A binder for this site on L-dopachrome isomerase from Neocallimastigaceae faced a problem of mixed chemistry. The surface was helical, with lysines, arginines and glutamates set among a few nonpolar side chains. Such long, charged residues offer both a polar tip to pair with and a hydrocarbon stem to lean against, and a binder has to accommodate both. Every structure and outcome below came from computational prediction, and real binding may differ.

Target sequence: MPFIEIRTNATFNDKNRALKEVSSLVAKCLGKPESYVDVCIIDNVAMSFGGSTDTAALITLGSLGCIDARSNKSTSAAIFKYLGETIGLNSRRGYIHFIDLPAEDTGYGGSTFA

Starting nanobody: QVQLQESGGGLVQAGSSLRLACAATGSGSTIHVMGWYRQAPGKQRGMVAIIFVFGFTLYADSVKGRFTISRDNAKNTVYLQMNSLKPEDTATYYCHAEVFGRGGEYFPSEEYWGQGTQVTVSS

Co-folded model of the target and the binder:
Amino acid sequence: MPFIEIRTNATFNDKNRALKEVSSLVAKCLGKPESYVDVCIIDNVAMSFGGSTDTAALITLGSLGCIDARSNKSTSAAIFKYLGETIGLNSRRGYIHFIDLPAEDTGYGGSTFA
Amino acid sequence: QVQLQESGGGLVQAGSSLRLACAATGSGSTIHVMGWYRQAPGKQRGMVAIIFVFGFTLYADSVKGRFTISRDNAKNTVYLQMNSLKPEDTATYYCHAEVFGRGGEYFPSEEYWGQGTQVTVSS
């Protein structure tokens, strides 16, 4: 049950397309069905990194499984490549916080995945 | 309704190159993602390389530096240049296409698969 939240001080030119592209990318990175991918993009926010307001991002990616040391490196590389090519993000000006979610801690449809 | 036709597979020796092609027909709209997956006997189908219509590419770690994906958007054709082939690259290679959801903003993408082309790399 993946989710990704992307916060940035940059602007996405076409947010509807970016939602679809990020959804597809996350599903492919994690090997999960896209129908369960939850994407949130929050652009044009006040943000600094290292004392600079140059383009930056703060990203959270959570999932039930597929979050581990090896997978996270691959997913990080893909997400930063995408943001570099779409919003001009320097890959050293943001963090991805990876969260491995227990099924009992993920609510869906009025219940949990436990 | 998108139909995918793969070509270019075959039997080659280790260290050789092959070029796969996949032509998409029957699409009246943009194909947003095209790519290649592979499946060896007894293993799950895995991503090899994908390319978005705007040019973004992603590769499996096992093929980085050896394989190059490209696409011709005018022909709706995706290519996989496979260099320095190894026996572990032996698999059925499937073309994949994705058209972002058209039946509502939140519906999943439409996905299409080719029938597969065999690549066999002998040692």

Residues are numbered sequentially along each chain, rather than by an antibody scheme, and all substitutions were in the binder. At the start, its CDR2 residues I50, F52, F54, F56 and L58 formed a nonpolar face against the target. In CDR3, E98 made a hydrogen bond to the target's S24 and a salt bridge to its K28. The starting design was the first running best.

## Variant 1: V33T/I50R/F56P/E105P

In CDR2, I50 lay against the target's K28, and F56 against its L25, K81 and Y82. V33 in CDR1 grazed the target's S24 and K28, while E105 in CDR3 grazed its K20. Introduced together, the substitutions gave a predicted affinity that was severely compromised.

No reliable pose emerged. Arginine may have repelled the target's K28, and proline would have removed an aromatic surface while constraining the backbone, but no single change could be blamed.

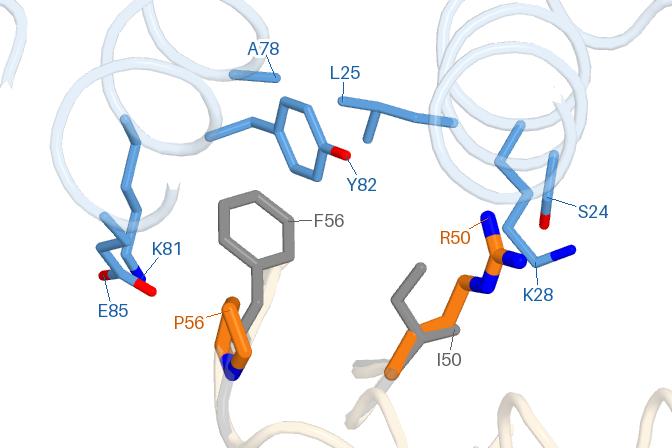
F56P and I50R laid onto the earlier pose near target L25, K28, K81 and Y82, with old side chains gray, new ones orange and target residues blue. Only one of the repeated predictions is pictured each time, with dashes for its possible hydrogen bonds; only those that persist from model to model count as bonds in the text.

## Variant 2: T57W/F100E

T57 in CDR2 was hydrogen-bonded to the target's K81, and F100 in CDR3 rested on its K20, E21 and S24. This variant's predicted affinity was lower than that of the running best.

The complex could not be modelled with confidence. Losing the threonine hydroxyl or bringing a carboxylate near the target's E21 could each have contributed.

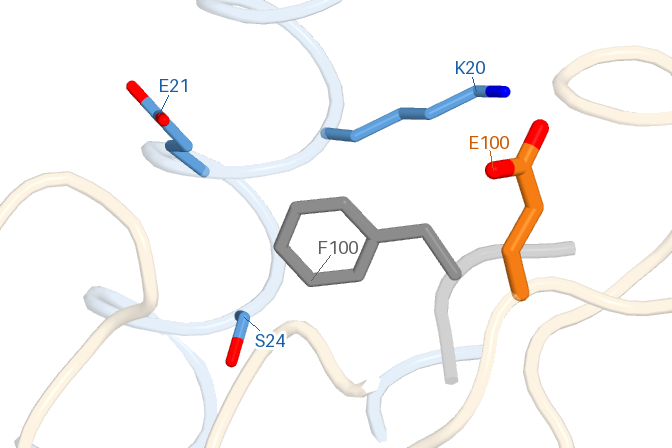
F100E laid onto the earlier pose beside target K20, E21 and S24.

## Variant 3: L58I

L58 in CDR2 contacted the target's A78. Taken alone, L58I was predicted to bind less tightly than the running best.

Its placement on the target was uncertain. Isoleucine is as large as leucine but branches closer to the backbone, so shape probably mattered here as well as hydrophobicity.

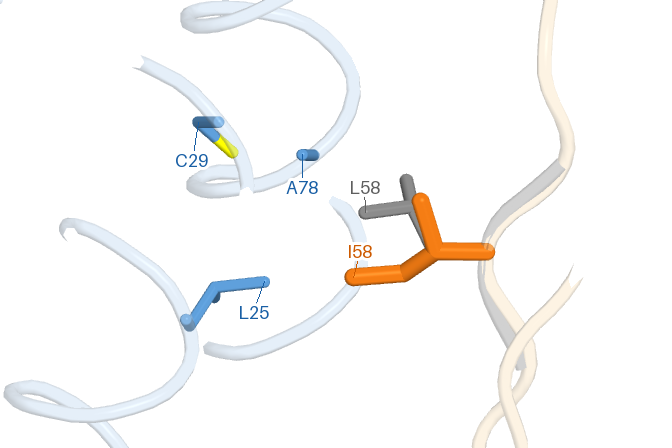
L58I laid onto the earlier pose near target L25, C29 and A78.

## Variant 4: H32F

H32 in CDR1 had no consistent contact with the target. Relative to the running best, H32F seemed to favor complex formation in the prediction, and it was carried forward.

F32 settled against the target's E21, S24 and Y82. Binder F54 also reached the target's E85, although framework K64 came near the similarly charged target R70. The nonpolar ring probably suited the glutamate stem and tyrosine ring better than the more polar histidine had.

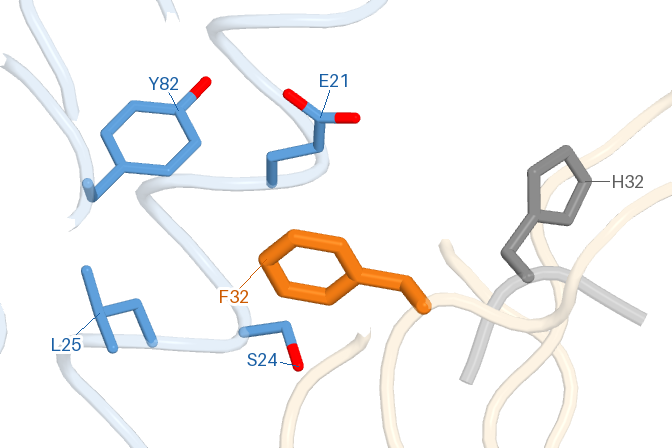
H32F beside target E21, S24, L25 and Y82.

## Variant 5: F107G

F107 in CDR3 only brushed the target's K20. Introduced into the binder, F107G gave a computed affinity that was compromised.

G107 still brushed that lysine, binder F100 gained contact with the target's R17, and binder K64 no longer sat near target R70. These contacts did not explain the decline.

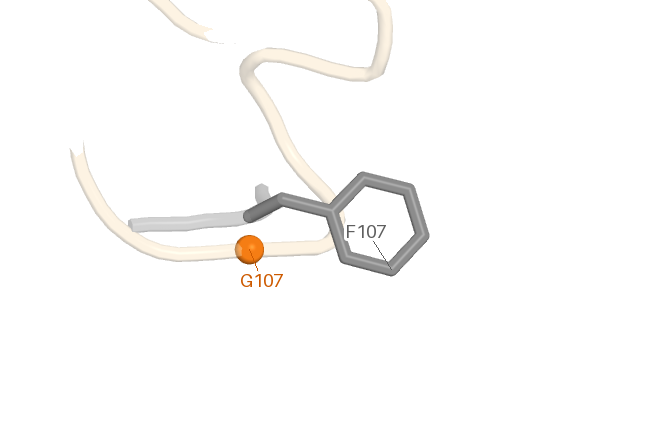
F107G with the old binder laid onto the new pose and no target residue close enough to draw.

## Variant 6: S29F

S29 in CDR1 made no lasting contact with the target. The predicted affinity of S29F was far lower than that of the running best.

No dependable pose was found. An indirect effect on the loop was possible, but the contacts offered no explanation.

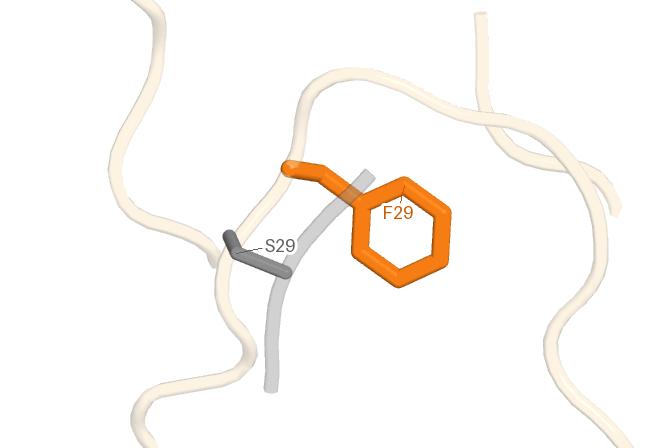
S29F laid onto the earlier pose, with no target residue close enough to draw.

## Variant 7: F32L/F100L/G101A/Y106T

F32 lay against the target's E21, S24 and Y82, and F100 against its K20, E21 and S24. G101 and Y106 in CDR3 skimmed the target's K20. By the prediction, this variant might well bind much less tightly than the running best.

The new contacts could not be assigned reliably. Leucine may have been a poor replacement for the ring at position 32, though the other substitutions obscured its share.

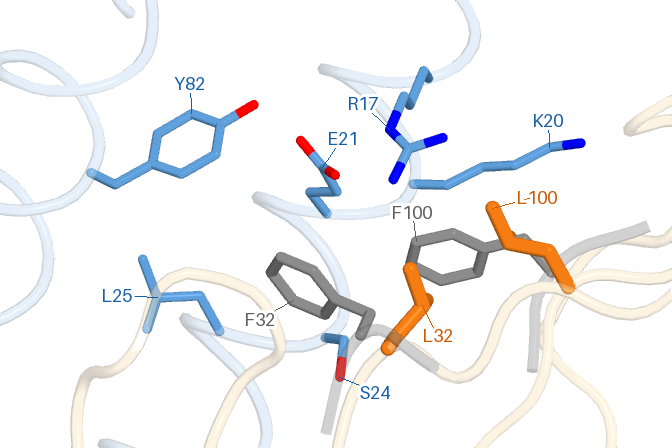
F32L and F100L near target K20, E21, S24 and Y82.

## Variant 8: Y106K

Y106 had only a glancing contact with the target's K20. Relative to the running best, Y106K seemed to leave modelled complex formation about unchanged, and it was not retained.

K106 had no persistent target contact. Exchanging an aromatic ring for a positive charge probably mattered little because this side chain lay at the margin of the interface.

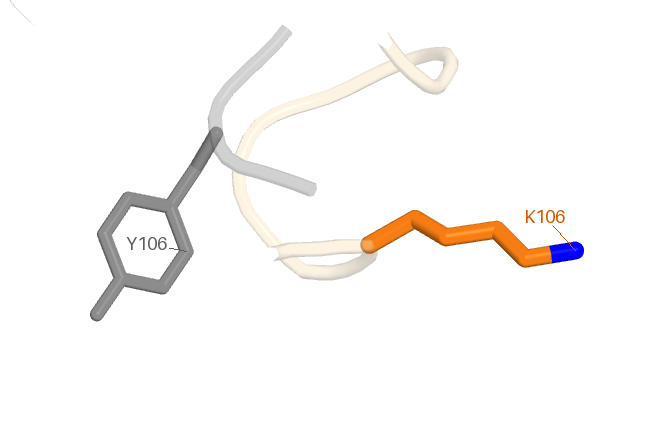
Y106K with the old binder laid onto the new pose and no target residue close enough to draw.

## Variant 9: I50E/F52L/F100W/F107Y

I50 rested on the target's K28, and F52 by then on its L25 and K28. F100 covered the target's K20, E21 and S24, while F107 brushed its K20. Together, the substitutions left predicted affinity severely compromised.

The binder could not be placed with confidence. Glutamate at 50 might have paired with the target's K28, yet both variants with a charge there fared badly. This hinted at a preference for nonpolar contact with the lysine stem, although neither isolated the position.

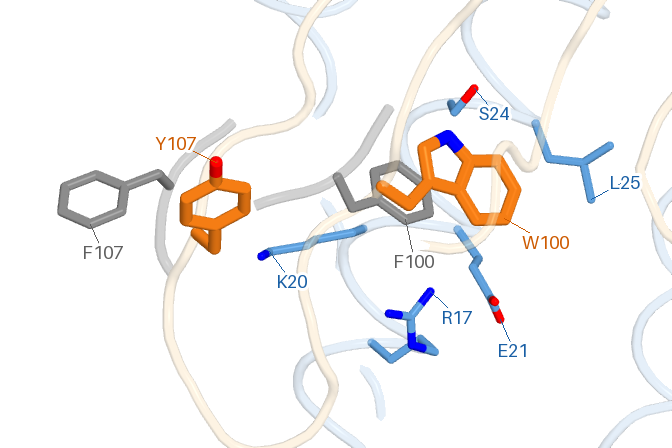
F100W and F107Y laid onto the earlier pose near target R17, K20, E21 and S24.

## Variant 10: E105D/F107G

E105 by then made a backbone hydrogen bond to the target's K20, which F107 touched only lightly. The pair's predicted affinity was higher than that of the running best, and both substitutions were kept.

D105 preserved the bond, and the backbones of binder G104 and G107 also bonded to that lysine. Binder Y106 lay against the target's N16 and formed a hydrogen bond with it. Since F107G alone had been unfavorable, the shorter acid and flexible glycine may have cooperated to turn the loop backbone toward the lysine. E105D was never tested alone.

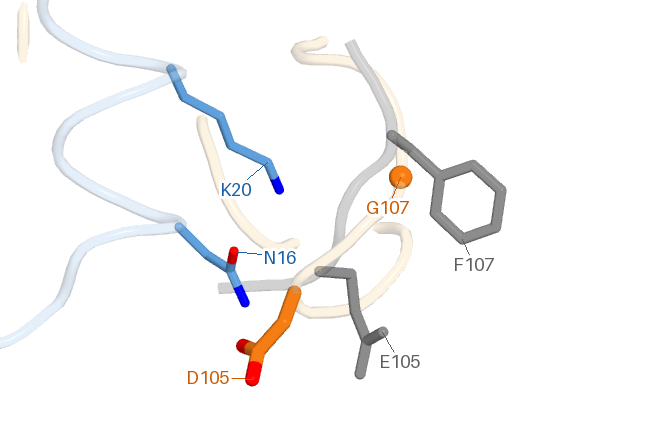
E105D and F107G near target N16 and K20.

## Variant 11: F32R

F32 still sat against the target's E21, S24 and Y82. Taken alone, F32R was expected to bind less tightly than the running best.

R32 merely grazed the target's E34, and the pose shifted. Binder F54 lost the target's K81 and E85 and met its E21 instead. Binder F56 reached target L25, and framework Y37 bonded to target K28. The ring at 32 had probably helped seat the binder, a role arginine did not fill despite the nearby glutamates.

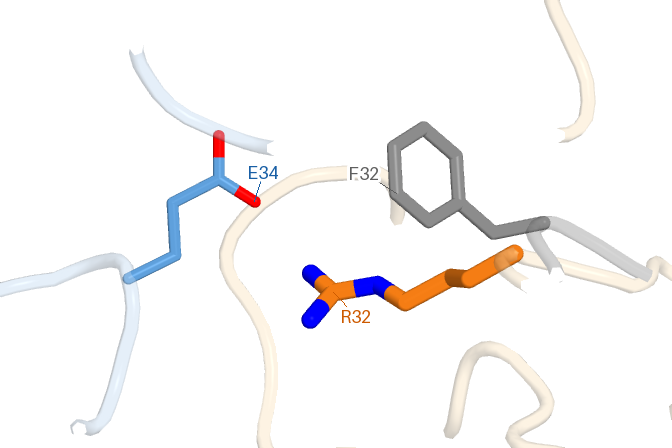
F32R near target E34, with the old binder laid onto the new pose.

## Variant 12: S109L

S109 in CDR3 made marginal contact with the target's E34. In the prediction, S109L seemed to favor complex formation, and it became the running best.

L109 lay along the target's K20. Binder Y37 and H96 gained hydrogen bonds to target K28, and binder F100 reached target R17. Meanwhile, binder G104 lost its bond to target K20, and binder Y106 let go of target N16. Covering the lysine stem, together with the added bonds to target K28, apparently outweighed these losses.

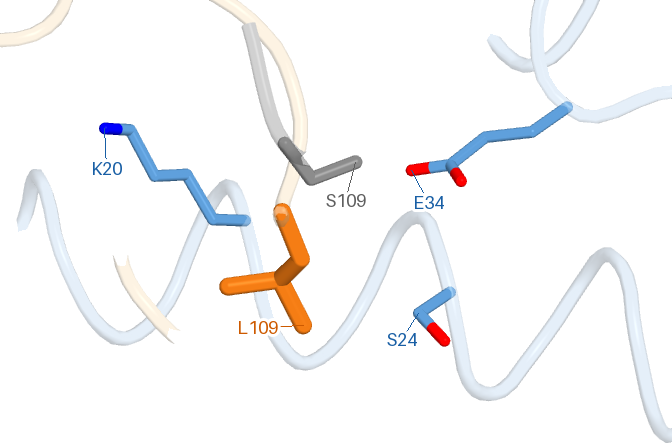
S109L among target K20, S24 and E34.

## Variant 13: V33I

V33 lightly touched the target's S24 and K28. Introduced into the binder, V33I gave a predicted affinity that was heavily compromised.

I33 pressed against the target's K28, but binder H96 lost its bond to that lysine and binder L58 lost contact with target C29. One extra carbon may have crowded an already well-surrounded side chain.

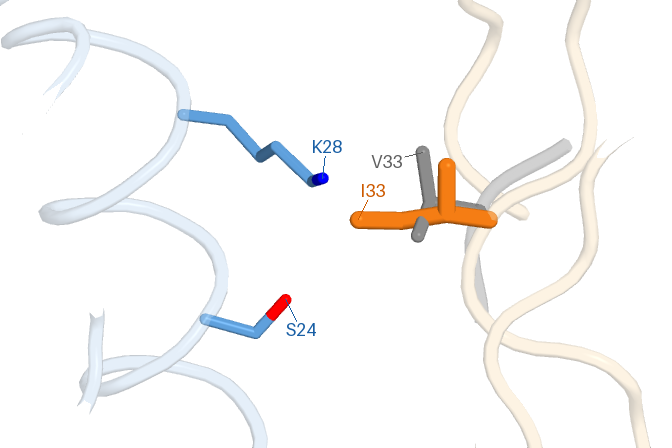
V33I beside target S24 and K28.

## Variant 14: F32V/F100D

F32 contacted the target's E21 and S24, and F100 its R17, K20 and E21. Computed affinity for this variant was far lower than for the running best.

V32 retained only the target's E21. D100 formed salt bridges with the target's R17 and K20, and binder G104 regained its backbone bond, but binder Y37 and H96 both released target K28. The new charge pairs seemingly could not repay those losses and the reduced nonpolar surface. The cost could not be divided between the substitutions.

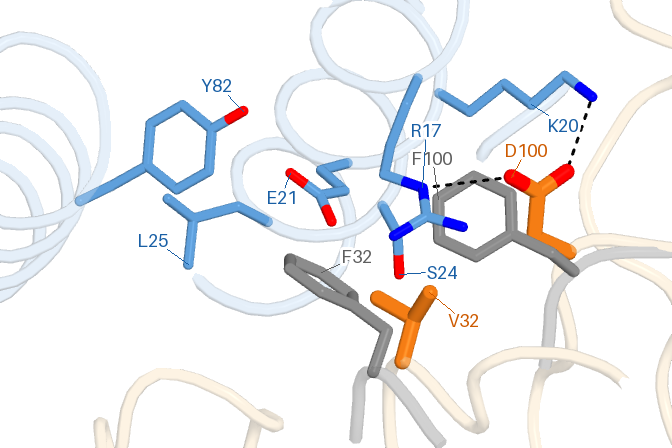
F32V and F100D near target R17, K20, E21 and S24.

## Variant 15: S29F/T30I/V53S/F100I

S29 in CDR1 and V53 in CDR2 had no regular target contacts. T30 in CDR1 grazed the target's R17, and F100 rested on its R17, K20 and E21. The prediction suggested that this variant might well bind more tightly than the running best, and all four substitutions were carried forward.

I100 lay against the target's R17 and E21, I30 still grazed its R17, and F29 and S53 made no stable contact. The contacts did not explain the gain or single out a substitution. S29F had been very unfavorable alone in an earlier background, so its effect either depended on context or was offset here.

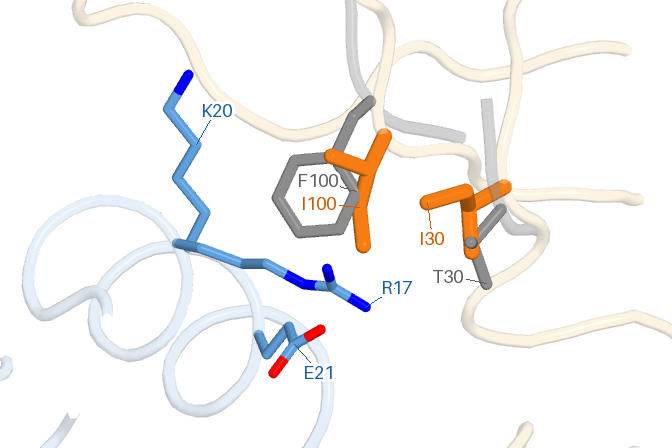
F100I and T30I near target R17, K20 and E21.

## Variant 16: I30R

I30 just reached the target's R17. Relative to the running best, I30R seemed to leave predicted complex formation essentially unaffected, and it was not adopted.

R30 placed a positive charge near that arginine. Any repulsion was probably softened by water at the edge of the interface.

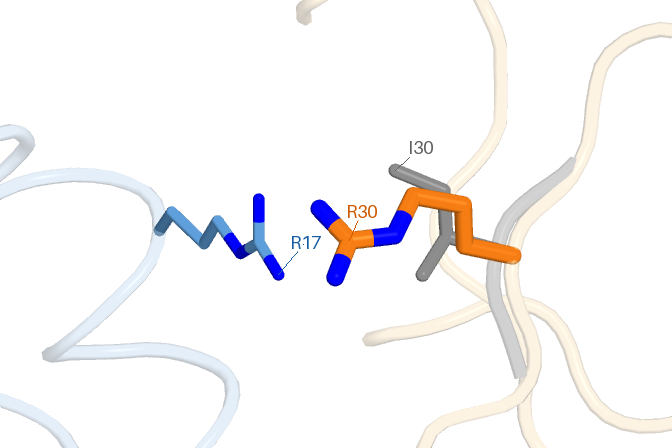
I30R beside target R17.

## What the predictions favor at this site

The overall best was variant 15, carrying S29F/T30I/H32F/V53S/F100I/E105D/F107G/S109L. Its interface was modelled with confidence, and its predicted binding was far better than that of the starting design.

Final sequence: QVQLQESGGGLVQAGSSLRLACAATGSGFIIFVMGWYRQAPGKQRGMVAIIFSFGFTLYADSVKGRFTISRDNAKNTVYLQMNSLKPEDTATYYCHAEVIGRGGDYGPLEEYWGQGTQVTVSS

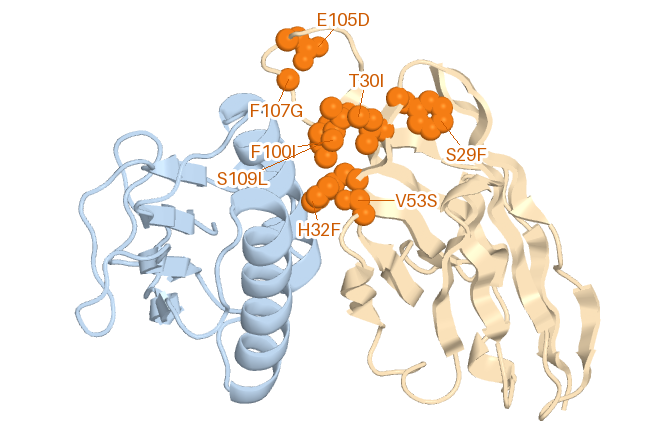
The final complex, with the target pale blue, the binder pale orange and side chains that differ from the start as orange spheres.

The predictions favored a broad nonpolar face against the helices. Binder F32, best supported by single substitutions, supplied a ring over the target's E21, S24 and Y82. Binder F52, F54 and F56, never changed individually, extended the aromatic cover over the target's L25, A77, A78, K81 and Y82. Leucine was preferred to isoleucine at binder position 58, beside target K28 and C29.

The favored designs engaged two target lysines at both stem and tip. Target K28 lay against binder I50, F52 and L58, with hydrogen bonds from Y37 and H96 and a salt bridge from E98. Target K20 met binder L109, the backbones of D105 and G107, and the carboxylate of D105. Nearby, binder position 100 took phenylalanine or isoleucine against target R17 and E21, while framework D61 paired with target R70.

The predictions argued against extra bulk at binder position 33 and against giving up the ring at 32. With less certainty, because those changes came in combinations, they also disfavored charges at 50 and acids at 100. Peripheral binder positions 30 and 106 tolerated a positive charge without benefit.